Client: A tyrosine on one of the target's helices lies against two helices of my minibinder. The target is a VapC family toxin from a Eubacterium type II toxin-antitoxin system.

Target: MTILFDANAVLRFILNDNEEMANEVEEILQKETVSLSIEVLAEIVYVLEKVYSVSREDISEGLLYFIKNENIQLTVPDIAETALSTFATKKLDFVDCVLFAYHSNLHYEVFTFDKKLQRLLKNV

Starting binder: MSEQQLELFLAVIIIIFAARAAKKKKKKKKGGGGSSKEKKKKAEELIKRYLAAKSRKERNRILREIQSHGYNDAILAFVRELAEEFERRRQ

A model of the two together, with the target as the first chain:
């Protein structure tokens, strides 16, 4: 059975700020394979950075460990890994880091008006 | 503890303490207490108890104890040592 996690499920588990909800999420992770989409990952990054003021480096490090769990299947795992690593070191919104990951990993040509992203794409 | 449990542990501890550090304001009350060596020893004991815990309830209790004390730097230092050892074994 494949379960799709939303961002709130992941956040309650990682932040451990509601024990009942965190326990329910952990129970699922022990018994099931779950899917995590890049859209949901982007929401998690946004909330951790903007609501909880977690640094880009800590967001990247923690989420890279989270998605290494074999019961968590990302729809685009190599993209997610590169995007999280890029987010730690570049001053780009996470969605732009995802676009960069498609360029870097899969050789997509990315069209953008964002000057910071344009510069990063030229240097790859 | 399995590699999968360690991965989840690292994710949770890093994010919890990072969020706590960002939220913490000075309440000048901190800075007392034991020596740096004593805090490191306690941090290692707490992390080892967490990794050995057999129930979610016990892990939550230990996690609350870790979060309630001023061991944050010692906890993060030990957690990062565990992470480095984990990554070295995988390479």
């Amino acid at each position: 059975m494949t379960i799709l996690f939303d961002a709130n499920a992941v956040l309650r588990f990682i932040l451990n700020d509601n024990e009942e909800m965190a326990n329910e999420v952990e129970e699922i992770l022990q018994k099931e394979t779950v899917s995590l989409s890049i859209e949901v990952l982007a929401e998690i990054v946004y909330v951790l950075e903007k609501v909880y003021s977690v640094s880009r480096e800590d967001i990247s490090e923690g989420l890279l460990y989270f998605i290494k769990n074999e019961n968590i299947q990302l729809t685009v795992p190599d993209i997610a890994e590169t995007a999280l690593s890029t987010f730690a070191t570049k001053k780009l919104d996470f969605v732009d880091c995802v676009l960069f990951a498609y360029h870097s990993n899969l050789h997509y040509e990315v069209f953008t008006f964002d000057k910071k992203l344009q510069r990063l794409l030229k240097n790859v | 503890m399995s590699e999968q449990q360690l991965e989840l542990f690292l994710a949770v501890i890093i994010i919890i303490f990072a969020a706590r550090a960002a939220k913490k304001k000075k309440k000048k009350k901190k800075g007392g207490g034991g020596s740096s060596k004593e805090k490191k020893k306690k941090a290692e004991e707490l992390i080892k108890r967490y990794l050995a815990a057999k129930s979610r309830k016990e892990r939550n209790r230990i996690l609350r104890e870790i979060q309630s004390h001023g061991y944050n730097d010692a906890i993060l230092a030990f957690v990062r040592e565990l992470a480095e050892e984990f990554e070295r074994r995988r390479q």

Consultant: That is target Tyr65, next to Phe66. All structures and binding effects here are computed estimates, untested by experiment. Each variant is built on the best binder so far, the reference, and compared with it.

Client: What about Ala11Gly? The alanine rests on target Tyr65 and Phe66.

Consultant: Predicted affinity rises, making this the reference. Glycine only grazes those rings, but binder Glu7 and the Ala83 backbone now reach Tyr65. Removing the methyl may let the binder settle closer.

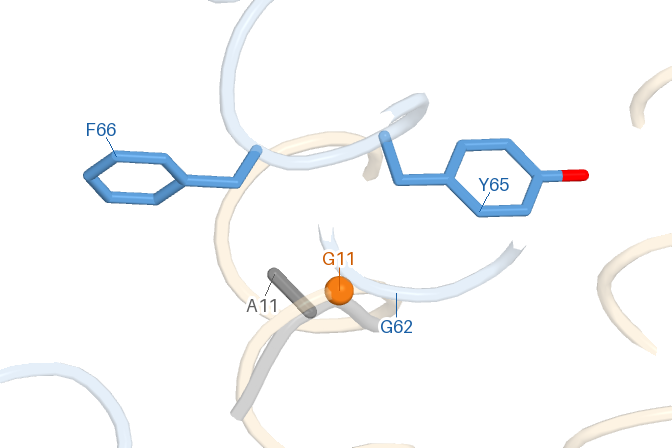
Ala11Gly near target Gly62, Tyr65 and Phe66, with the old side chain gray, the new orange and target residues blue. Throughout, dashed lines are the polar contacts of just the one model drawn; only those that persist from model to model count as bonds in the text.

Client: And Gln4Arg/Ile15Leu/Arg56Tyr? Gln4 touches target Glu70, Ile15 meets target Ile14, Leu48 and Gly62, and Arg56 has several partners, including a salt bridge to target Glu26.

Consultant: That is predicted to be severely damaging. No reliable binding arrangement emerges, so the culprit is unclear.

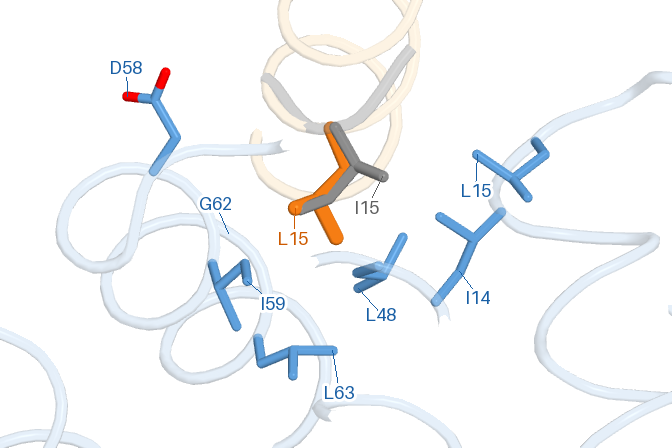
Ile15Leu among target Ile14, Leu48 and Gly62.

Client: Ile14Val/Arg59Lys? Ile14 lies against target Asp58, Glu61, Gly62 and Tyr65, while Arg59 pairs with target Glu26.

Consultant: Predicted affinity falls sharply, and the binder's placement becomes uncertain. Both substitutions preserve chemical character, so shape or reach may matter at either site.

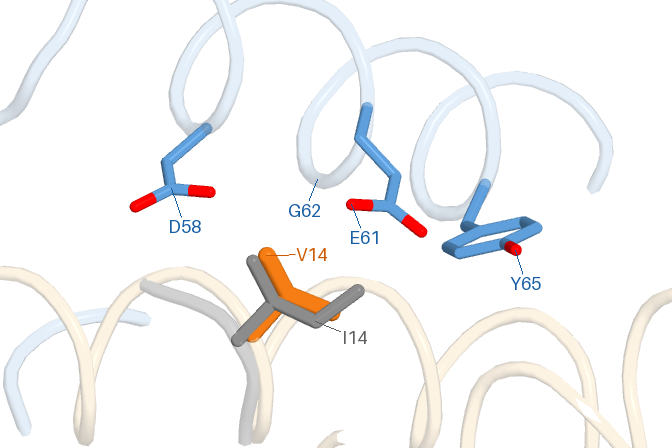
Ile14Val beside target Asp58, Glu61, Gly62 and Tyr65.

Client: Take Glu7Leu/Leu8Ile/Phe9Leu/Glu87Arg. Glu7 and Glu87 contact target Tyr65 and Lys68, Leu8 touches target Phe13 and Phe66, and Phe9 skims target Glu26.

Consultant: The set is computed to be unfavorable. Ile8 adds target Asn69, but Arg87 forfeits the Lys68 salt bridge, and binder positions 7, 10 and 86 stop packing on Tyr65. Those losses may outweigh the gain.

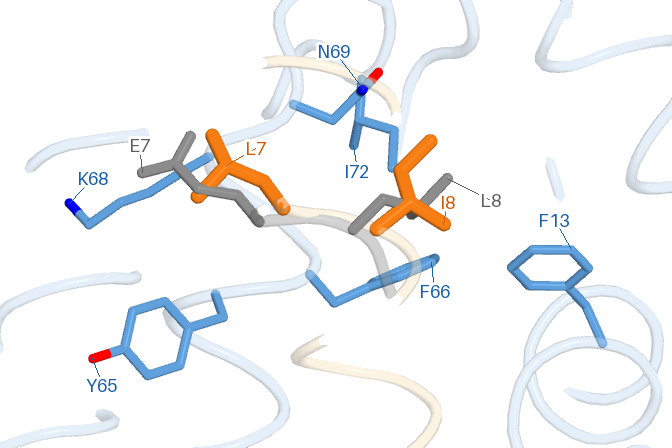
Leu8Ile and Glu7Leu near target Phe13, Tyr65, Phe66 and Lys68.

Client: Arg64Asn removes an arginine paired with target Glu19. What follows?

Consultant: The predicted effect is negative. Asparagine finds no stable partner, probably being too short and lacking the charge to hold that glutamate.

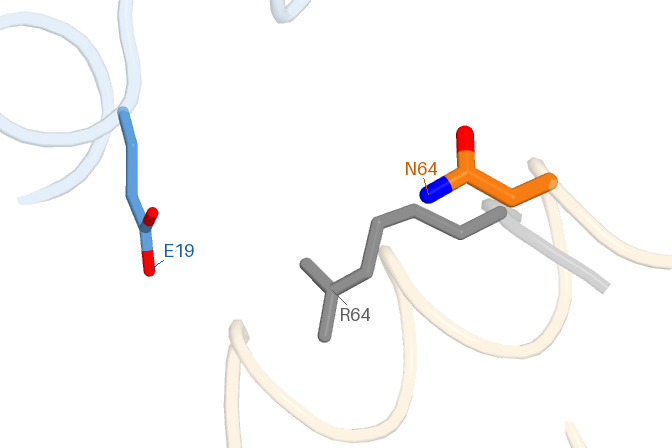
Arg64Asn opposite target Glu19.

Client: What of Leu8Phe, where leucine touches target Phe13 and Phe66?

Consultant: It is predicted to be beneficial and is carried forward. The ring keeps both partners and adds target Asn69, while binder Val12 gains Phe66. A larger nonpolar face probably fills this aromatic patch better.

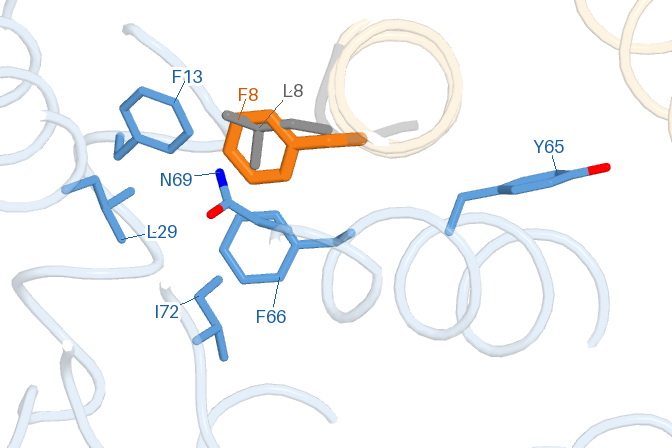
Leu8Phe with target Phe13, Phe66 and Asn69.

Client: Asn60Tyr/Leu63Phe/Glu87Asn? Asn60 hydrogen-bonds to target Asn16 and Asn23, Leu63 touches that same Asn16, and Glu87 bonds to target Tyr65.

Consultant: This is predicted to be strongly deleterious. Asn87 keeps its bond, but Tyr60 loses both, and binder Arg64 parts from target Glu19. Two added rings may crowd this polar patch.

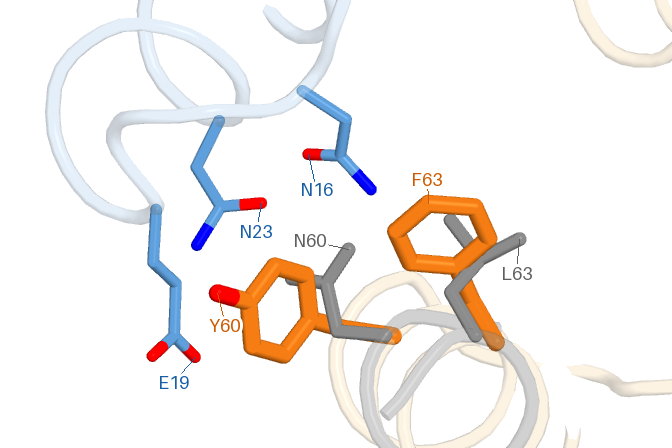
Asn60Tyr and Leu63Phe facing target Asn16, Glu19 and Asn23.

Client: How does Glu7Leu do alone? The glutamate lies against target Tyr65 and Lys68.

Consultant: It is predicted to be neutral, so Glu7 stays. Leucine touches the same pair, suggesting that packing matters more than charge here.

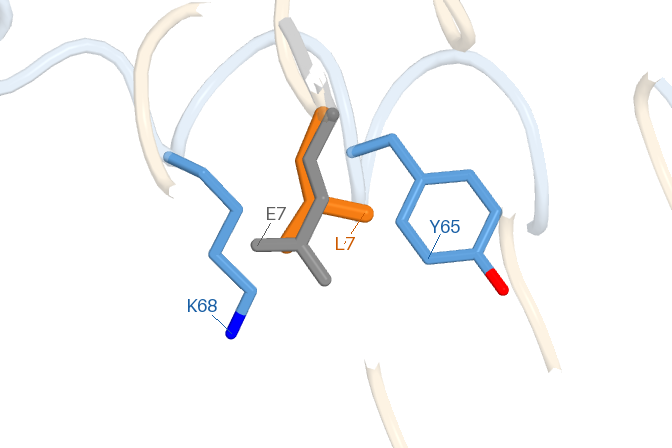
Glu7Leu beside target Tyr65 and Lys68.

Client: And Lys23Gln/Arg80Lys? Lys23 has no lasting contact, and Arg80 forms a salt bridge with target Asp58.

Consultant: The pair is computed to be favorable and joins the reference. Lys80 preserves the bridge and Gln23 brushes target Tyr52, too little change to explain the gain.

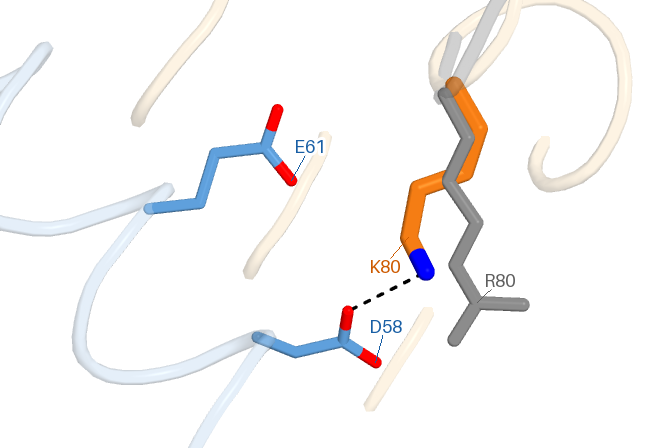
Arg80Lys near target Asp58 and Glu61.

Client: Ile16Glu replaces a side chain nestled against target Ile14 and Leu15. How does it fare?

Consultant: Predicted affinity falls. Glutamate hydrogen-bonds to target Asn16 but abandons both nonpolar partners, apparently a poor exchange.

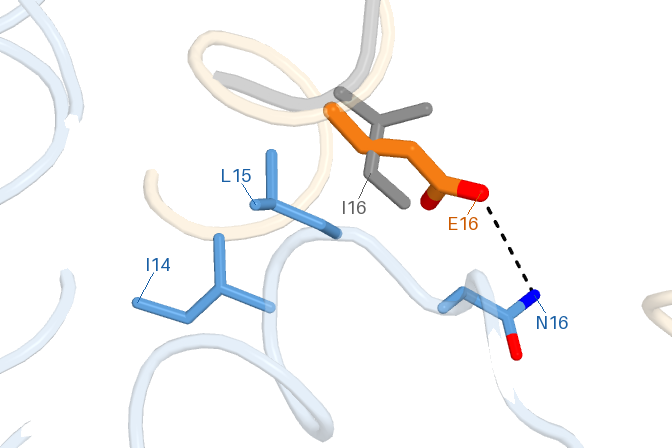
Ile16Glu by target Ile14, Leu15 and Asn16.

Client: Gln4Asn/Ser35Pro/Ser68Glu? Gln4 now only skims target Lys68 and Glu70, and neither serine holds a target contact.

Consultant: The predicted effect is positive, and all three are kept. Asn4 touches and hydrogen-bonds to Glu70, while the other two remain unengaged. The shorter amide may fit better, though its contribution is not isolated.

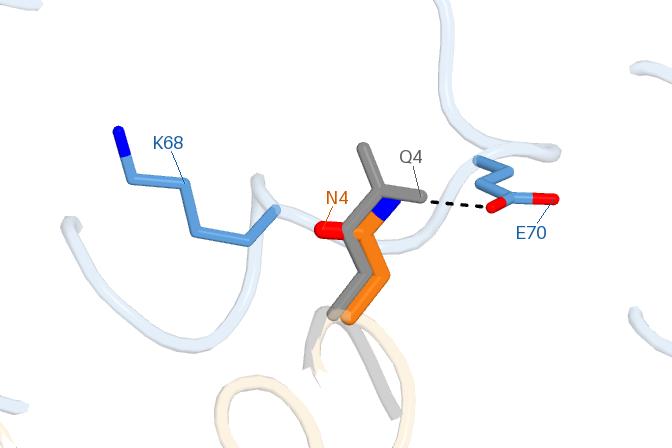
Gln4Asn near target Lys68 and Glu70.

Client: Consider Glu7Lys/Ile14Val/Ala18Met/Gln23Asp. Glu7 meets target Tyr65 and Lys68, Ile14 spans target Asp58 to Tyr65, Ala18 touches Asp58, and Gln23 now bonds to the target Tyr52 backbone.

Consultant: Predicted affinity falls steeply, with no dependable complex modeled. Ile14Val recurs, making it a suspect, but methionine could also be too bulky.

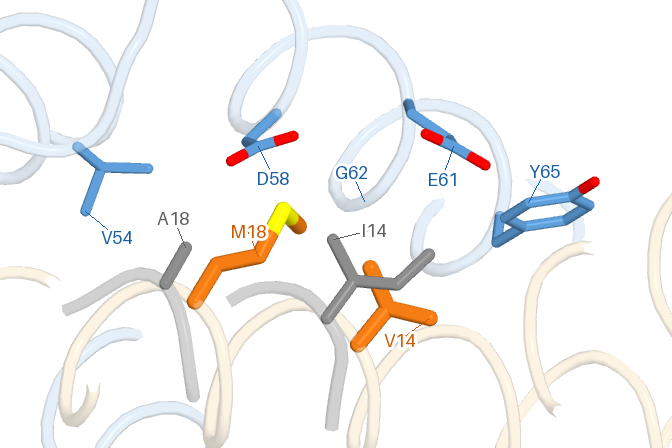
Ile14Val and Ala18Met against target Val54, Asp58, Gly62 and Tyr65.

Client: Glu7Asp/Phe8Tyr/Lys80Gln/Glu87Leu? Glu7 and Glu87 contact target Tyr65, Lys80 pairs with target Asp58, and Phe8 now reaches target Phe13, Leu29, Phe66, Asn69 and Ile72.

Consultant: Together they are computed to be highly unfavorable. Asp7 keeps its contacts, but Tyr8 loses Leu29 and Ile72, Gln80 offers only a hydrogen bond, and Leu87 cannot bond to Tyr65. A hydroxyl may be unwelcome in the nonpolar patch, though any of these losses could contribute.

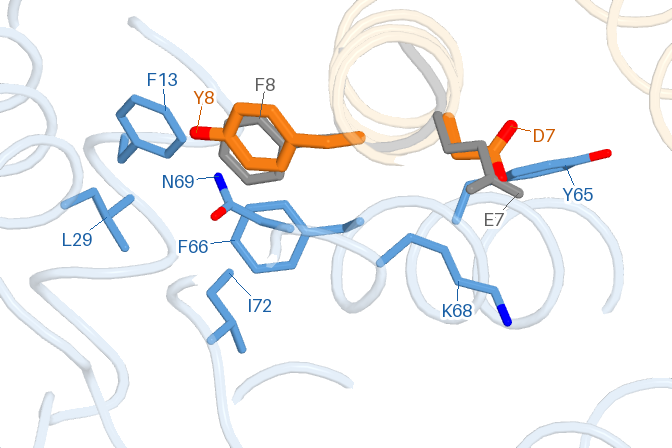
Phe8Tyr and Glu7Asp near target Phe13, Leu29, Tyr65, Phe66 and Ile72.

Client: What about Glu7Asp/Ala18Leu/Asn60Arg? Glu7 touches target Tyr65 and Lys68, Ala18 target Asp58, and Asn60 target Asn16 and Glu19.

Consultant: They are predicted to be very damaging, leaving no trustworthy placement. Larger side chains at 18 or 60 may obstruct a close fit.

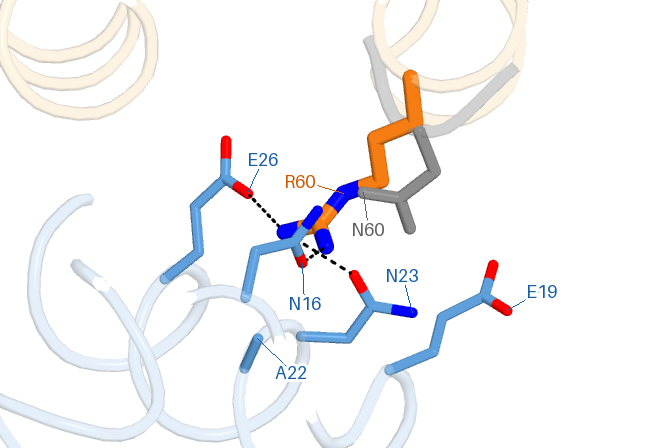
Asn60Arg facing target Asn16, Glu19 and Asn23.

Client: Phe8Val/Gln23Phe/Lys80Tyr/Phe86Leu? Phe8 fills the patch around target Phe66, Gln23 bonds to target Tyr52, Lys80 pairs with target Asp58, and Phe86 grazes target Tyr65.

Consultant: This variant is predicted to be deleterious. Val8 retains only target Asn69, Phe23 disengages, and Tyr80 trades the salt bridge for a hydrogen bond and packing. Vacating the aromatic patch is a plausible cost.

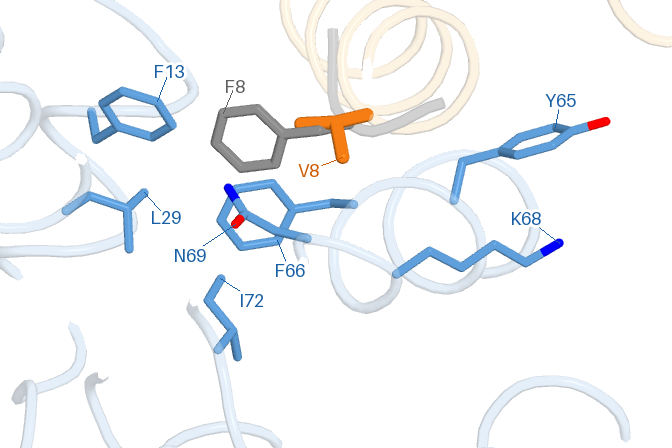
Phe8Val with target Phe13, Phe66, Asn69 and Ile72.

Client: Lys29Ile/Arg56His/Ile75Val/Glu84Arg? Of these, only Arg56 engages the target, at Phe13, Asn16 and Glu26.

Consultant: The combination is predicted to be advantageous and becomes the reference. His56 rests on target Asn23 and Glu26 without the old salt bridge, and Arg84 brushes target Glu61. Binder Lys26 gains a bond to the target Val51 backbone, and binder Asn60 regains Asn23. These shifts may compensate, but no single mutation can take credit.

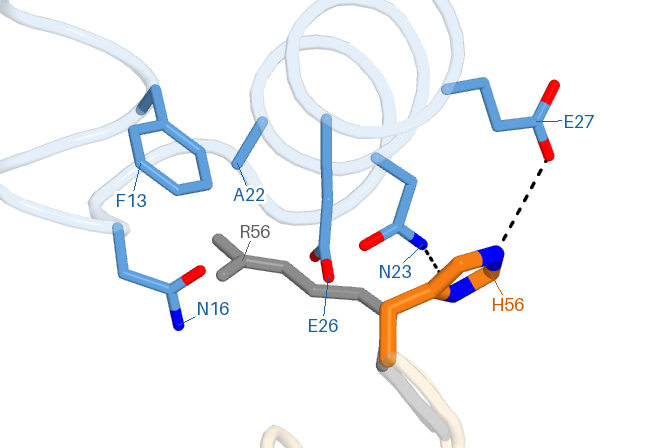
Arg56His among target Phe13, Asn16, Asn23 and Glu26.

Client: And Leu10Lys/Ala18Tyr/Leu63Thr? The original residues touch target Tyr65, Asp58 and Asn16, respectively.

Consultant: The predicted effect is strongly negative, with no convincing bound structure. Every variant enlarging Ala18 ends this way, suggesting limited room, although other mutations always accompany it.

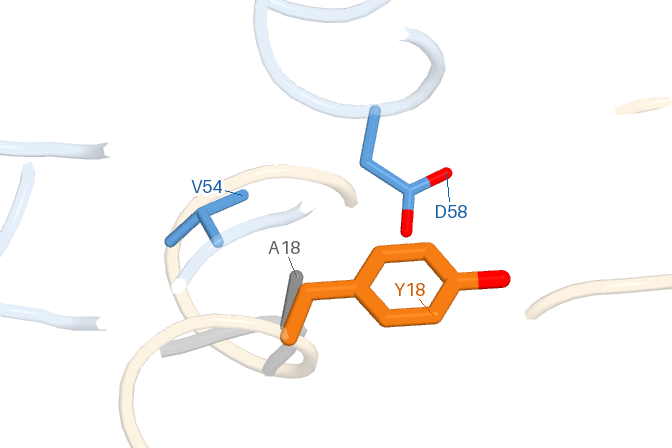
Ala18Tyr beside target Val54 and Asp58.

Client: Which design comes out best, and what does this target want?

Consultant: The reference that gains His56, with a confidently modeled interface and predicted binding far better than at the start.

Final binder: MSENQLEFFLGVIIIIFAARAAQKKKKKIKGGGGPSKEKKKKAEELIKRYLAAKSHKERNRILREIQEHGYNDAVLAFVKELAREFERRRQ

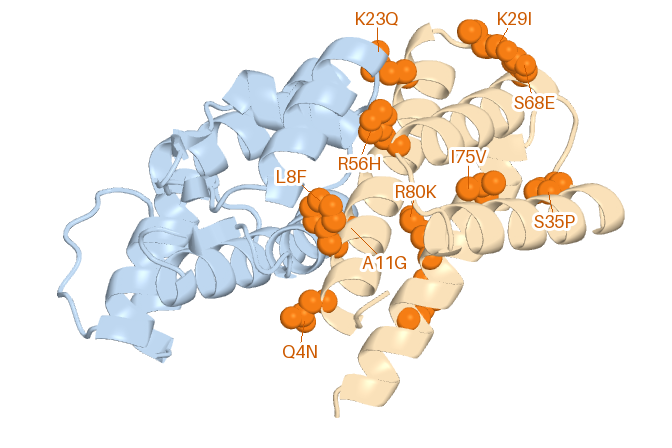
The final complex, target pale blue and binder pale orange, with side chains that differ from the start as orange spheres.

Consultant: The predictions favor a nonpolar first helix, with glycine at 11 near target Tyr65, phenylalanine at 8 against target Phe13 and Phe66, and isoleucine at 16 on target Ile14 and Leu15. Binder position 7 accepts glutamate or leucine. Around this core, they favor Arg64 opposite target Glu19 and, less certainly, a positive residue at 80 for target Asp58 and small amides at 4 and 60 for hydrogen bonding. They argue against an acid at 16 or losing Arg64. Evidence from combined mutations also suggests keeping binder Ile14, Ile15 and Arg59, and avoiding bulk at 18 or 60 and a smaller or more polar side chain at 8.